# Fitting a nanobody to a Bacillales 8-oxo-dGTP diphosphatase

A tyrosine on a strand near the end of the chain marks this site on the target, an 8-oxo-dGTP diphosphatase from Bacillales. Beside it lie a helix and a loop, which the binder, a nanobody, also touches. All structures and binding outcomes here are computed, not measured.

Target sequence: MQRVTNCILKHQNHILLLQKPSKGWYAMPGGKMEQGENIKESVIREFKEETGLYLMEPKLRGVFTMVKKEQYSLEKEWMMYTFFCDCFEGELLEQSKEGKLKWIPVEEVSNLPTAPSDKFIHQHLLHRQAILYGTFEYGADYQLTDYRFN

Starting nanobody: EVQLVESGGGVVQPGGSLRLSCAASGFWGRKGPTYWYRQAAGIERELIAAINSKHSPFYVDSVKGRFTISRDNSENTMYLQMNSLRAEDTGLYYCARFFPDEKVSLIDPFGIFSWGQGTLVTVSS

Numbering is sequential along each chain and follows no antibody scheme, and the target's tyrosine is Tyr147. Each variant is made from, and compared with, the incumbent, meaning the best design so far.

## Facing the target's helix

Q: Binder Lys54 in CDR2 forms a salt bridge with target Asp146, and Phe98 in CDR3 rests on the target helix at Pro116. What do K54N and F98K do together?

A: The variant underperforms in silico, and the incumbent stays. No reliable pose emerges. Losing the charge pair or putting a lysine against proline could each be responsible.

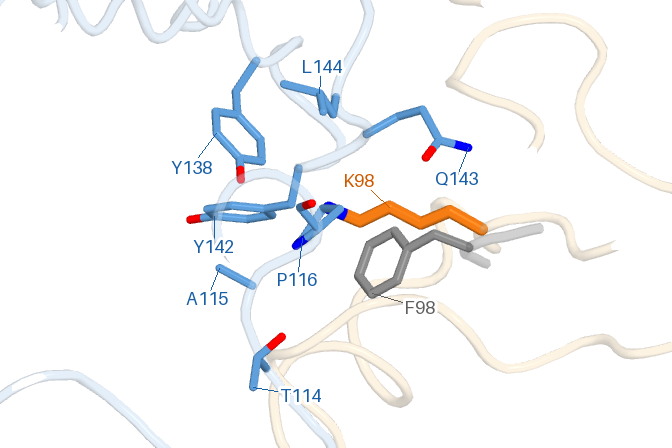
F98K laid onto the earlier pose near target Pro116, Tyr142 and Gln143, with the old side chain gray, the new one orange and target residues blue. These views use one predicted model apiece and draw its polar contacts as dashes; the text goes by what most predictions agree on, which may be fewer bonds.

Q: Binder Tyr35 in CDR1 lies against target Lys119 and Phe120, while Arg97 in CDR3 has no lasting target contact. How do Y35V and R97Q fare?

A: The pair is inferior by the score and is dropped. Its placement is uncertain. Valine may be too short to reach the helix, though the arginine could also matter by supporting CDR3.

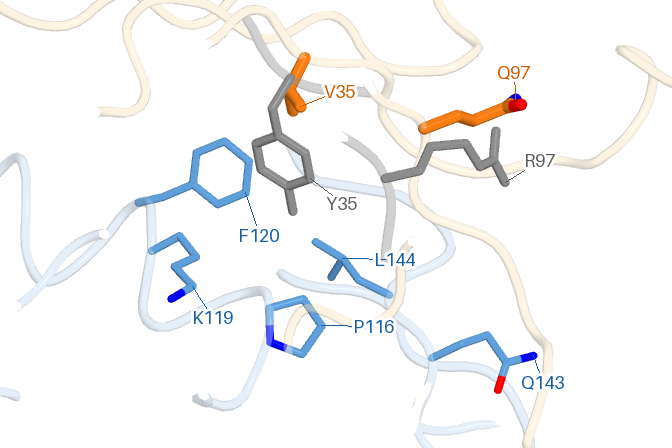
Y35V and R97Q, with target Pro116, Lys119 and Phe120.

## CDR2 and the target's strand

Q: Binder Ser56 hydrogen-bonds through its backbone to target Tyr147. What follows from S56G?

A: Binding is less likely, by the model, so serine stays. There is no dependable pose to explain why. Glycine can make the same backbone bond, but may leave this turn too flexible.

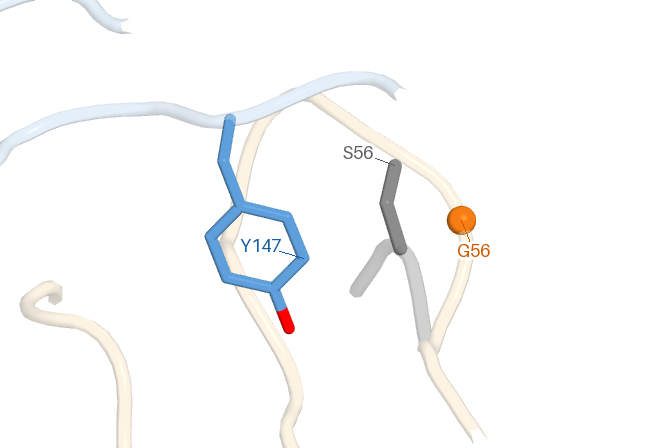
S56G laid onto the earlier pose beside target Tyr147.

Q: Binder Asn52 hydrogen-bonds to target Asp146 and Tyr147 and leans on that tyrosine. What does N52S do?

A: It is predicted to stabilize the complex and becomes the incumbent. Ser52 still bonds to both residues, although the bond to the tyrosine's backbone goes. Binder Ser53 and Ser56 gain hydrogen bonds to target Thr145 and Asp146, respectively, while binder Lys54 loses its salt bridge. The smaller side chain probably lets CDR2 settle along the strand.

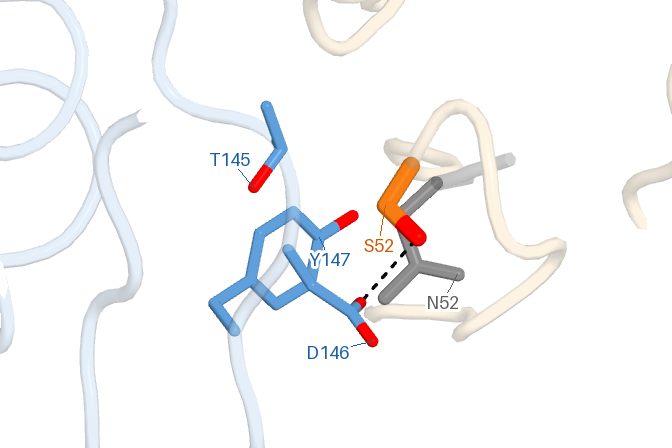
N52S, with target Thr145, Asp146 and Tyr147.

## Along CDR3

Q: Binder Ser105 only grazes Tyr142 in the target's loop. How does S105Y compare?

A: It is about level by the score and is not kept. The tyrosine finds no steady partner, and binder Asp108 loses contact with target Ser22 and Lys23. The side chain at 105 seems to contribute little.

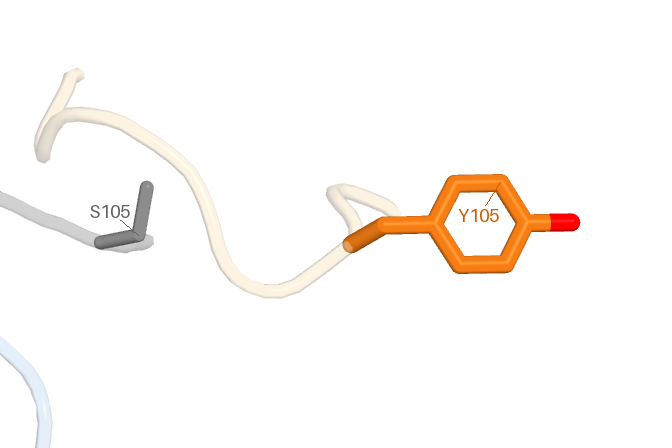
S105Y, with the old binder laid onto the new pose and no target residue near enough to draw.

Q: Binder Phe113 sits against target Pro116 and Lys119. What happens with F113N?

A: The variant is far less likely to bind, by the model, and is discarded. It has no trustworthy pose. A small polar amide presumably cannot cover the proline ring and the lysine's hydrocarbon stem as phenylalanine does.

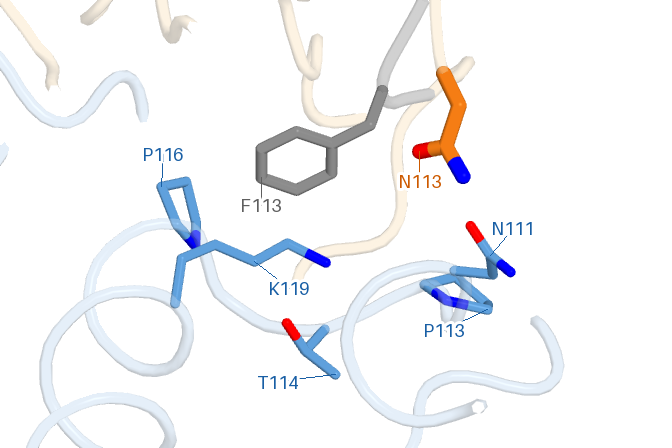
F113N, with target Thr114, Pro116 and Lys119.

Q: Binder Val104 makes no consistent contact with the target. What is the effect of V104G?

A: This variant outperforms the incumbent in silico and replaces it. The Gly104 backbone hydrogen-bonds to target Tyr142, perhaps because glycine permits a bend that larger residues resist. Elsewhere, binder Leu47 meets target Lys119, while binder Lys31 loses a salt bridge to target Asp141.

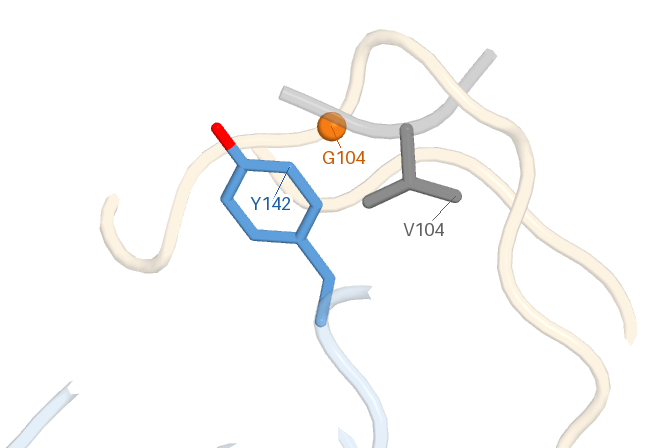
V104G near target Tyr142, with the old binder laid onto the new pose.

Q: Binder Leu106 nestles among target Lys68, Trp78 and Tyr138. What comes of L106F?

A: Predicted stability is about unchanged, and leucine stays. The pose shifts, with Phe106 lying on target Gln143 instead. Contacts gained elsewhere may offset those lost.

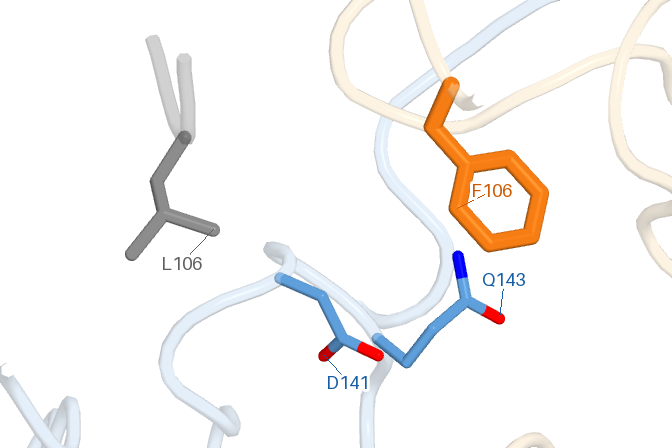
L106F near target Asp141 and Gln143, with the old binder laid onto the new pose.

Q: Binder Pro57 in CDR2 brushes target Tyr147. Binder Phe98 now touches target Trp25 and Pro116, and its backbone bonds to target Gln143. What about P57T with F98P?

A: The result is far inferior by the score, so neither is kept. No convincing pose is found. Proline removes both the aromatic ring and the backbone NH at 98, a plausible cause, but P57T may share the blame.

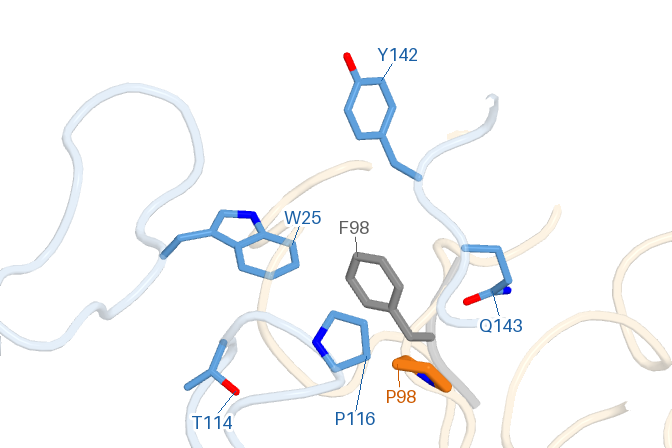
F98P laid onto the earlier pose near target Trp25, Pro116 and Gln143.

Q: Binder Gly104 has its backbone bond to target Tyr142. How does G104F fare?

A: It underperforms in silico, and glycine remains. Phe104 rests against that tyrosine without the hydrogen bond, and binder Phe98, Asp108 and Pro109 each lose a contact. As with valine, a side chain here seems to hinder the loop's fit.

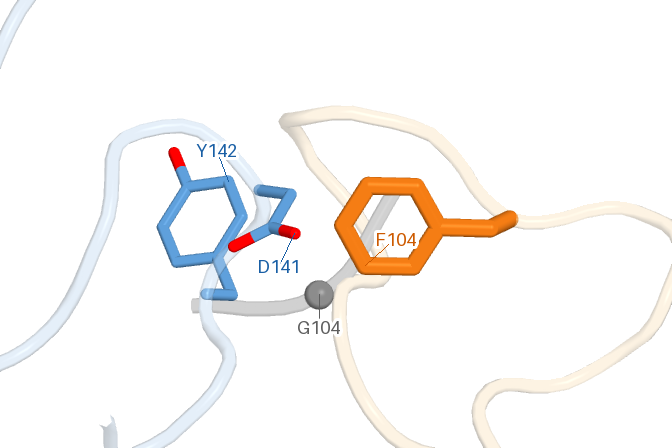
G104F near target Asp141 and Tyr142, with the old binder laid onto the new pose.

## Around target Leu144, Tyr147 and Phe120

Q: Binder Pro33 in CDR1 touches target Leu144, and binder Ser105 still skims target Tyr142. What do P33V and S105D do?

A: Together they are superior by the score, and both carry forward. Val33 makes a backbone-to-backbone hydrogen bond with target Leu144 and touches target Tyr147, and binder Ser53 gains a similar bond with target Thr145. Asp105 hardly reaches the target. The backbone NH that proline lacks is a likely explanation, although neither replacement is tested alone.

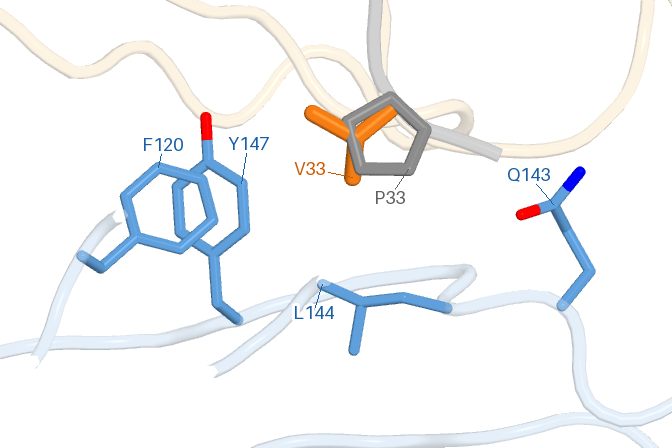
P33V, with target Phe120, Leu144 and Tyr147.

Q: Binder Trp28 in CDR1 has no steady target partner. Binder Ala50 in CDR2 touches target Phe120 and bonds through its backbone to target Tyr147. What follows from W28R and A50Y?

A: They are predicted to destabilize the complex greatly and are set aside. The pose is unresolved. Tyrosine may overfill the alanine's space, though losing the tryptophan could also disturb CDR1.

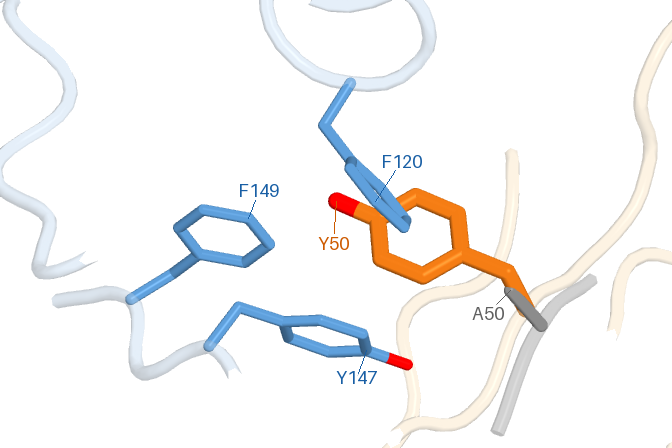
A50Y laid onto the earlier pose near target Phe120, Tyr147 and Phe149.

Q: Binder Phe58 in CDR2 contacts target Phe120, Gln123, Tyr147 and Phe149, while binder Leu106 contacts target Lys68, Trp78, Tyr138 and Tyr142. How do F58Y and L106S compare?

A: Binding is about as likely as before, by the model, and the incumbent stands. Tyr58 keeps the aromatic partners, Ser106 makes only glancing contacts, and binder Pro109 picks up target Tyr138. The leucine's packing appears dispensable.

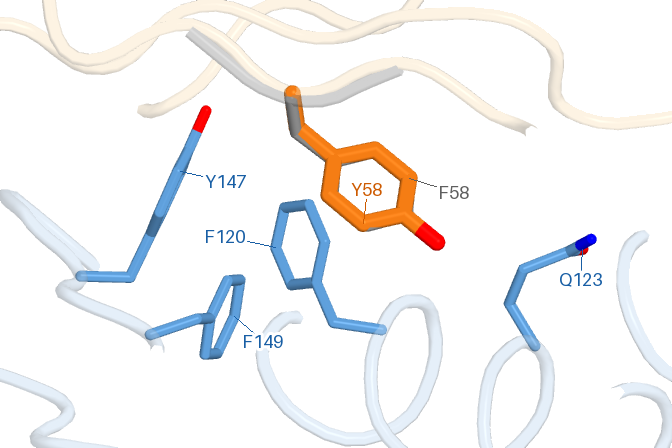
F58Y, with target Phe120, Gln123, Tyr147 and Phe149.

Q: Binder Tyr35 now bonds to the backbone of target Pro116 as well as touching Lys119 and Phe120 on that helix. Binder Ser52 engages target Asp146 and Tyr147. What happens with Y35S and S52M?

A: The variant underperforms by a wide margin in silico and is dropped. It cannot be placed reliably. Serine may leave the helix uncovered, and methionine may crowd the strand while giving up a hydrogen bond.

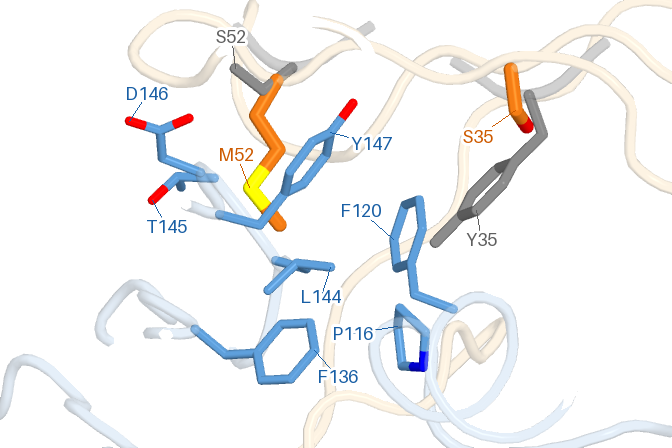
S52M and Y35S laid onto the earlier pose near target Pro116, Phe120, Asp146 and Tyr147.

Q: Binder Ser53 bonds to the backbone of target Thr145 through both its backbone and its hydroxyl. What does S53H do?

A: It roughly ties in silico, so serine stays. His53 retains the backbone-to-backbone bond, which suggests that the hydroxyl is not essential.

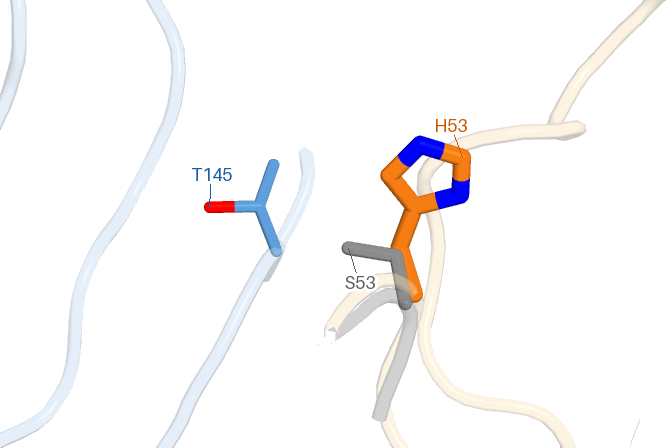
S53H beside target Thr145.

## The whole interface

The best design carries P33V, N52S, V104G and S105D, and is far superior to the start by the score.

Final nanobody: EVQLVESGGGVVQPGGSLRLSCAASGFWGRKGVTYWYRQAAGIERELIAAISSKHSPFYVDSVKGRFTISRDNSENTMYLQMNSLRAEDTGLYYCARFFPDEKGDLIDPFGIFSWGQGTLVTVSS

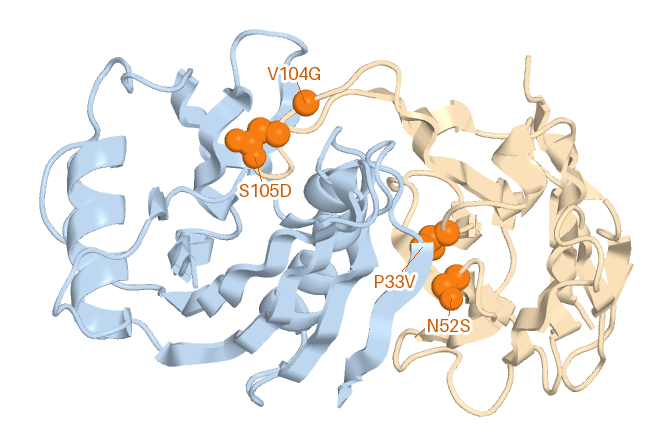
The final complex, with the target pale blue, the binder pale orange and side chains that differ from the start as orange spheres.

Along target Leu144 to Tyr147, the predictions favor close hydrogen bonding: a small polar serine at binder position 52, serine over glycine at 56, and probably a free backbone NH at 33. Beside target Tyr142, they favor glycine at binder position 104.

Over target Pro116, Lys119 and Phe120, they favor aromatic binder residues. The case is clearest for Phe113, while support for Tyr35 and Phe98 comes from paired replacements. Binder position 58 accepts phenylalanine or tyrosine, and 53, 105 and 106 tolerate the replacements tried.

The predictions argue against trading the rings at binder positions 35, 98 and 113 for small or polar side chains, and against bulk at 104 or, less certainly, at 50 and 52.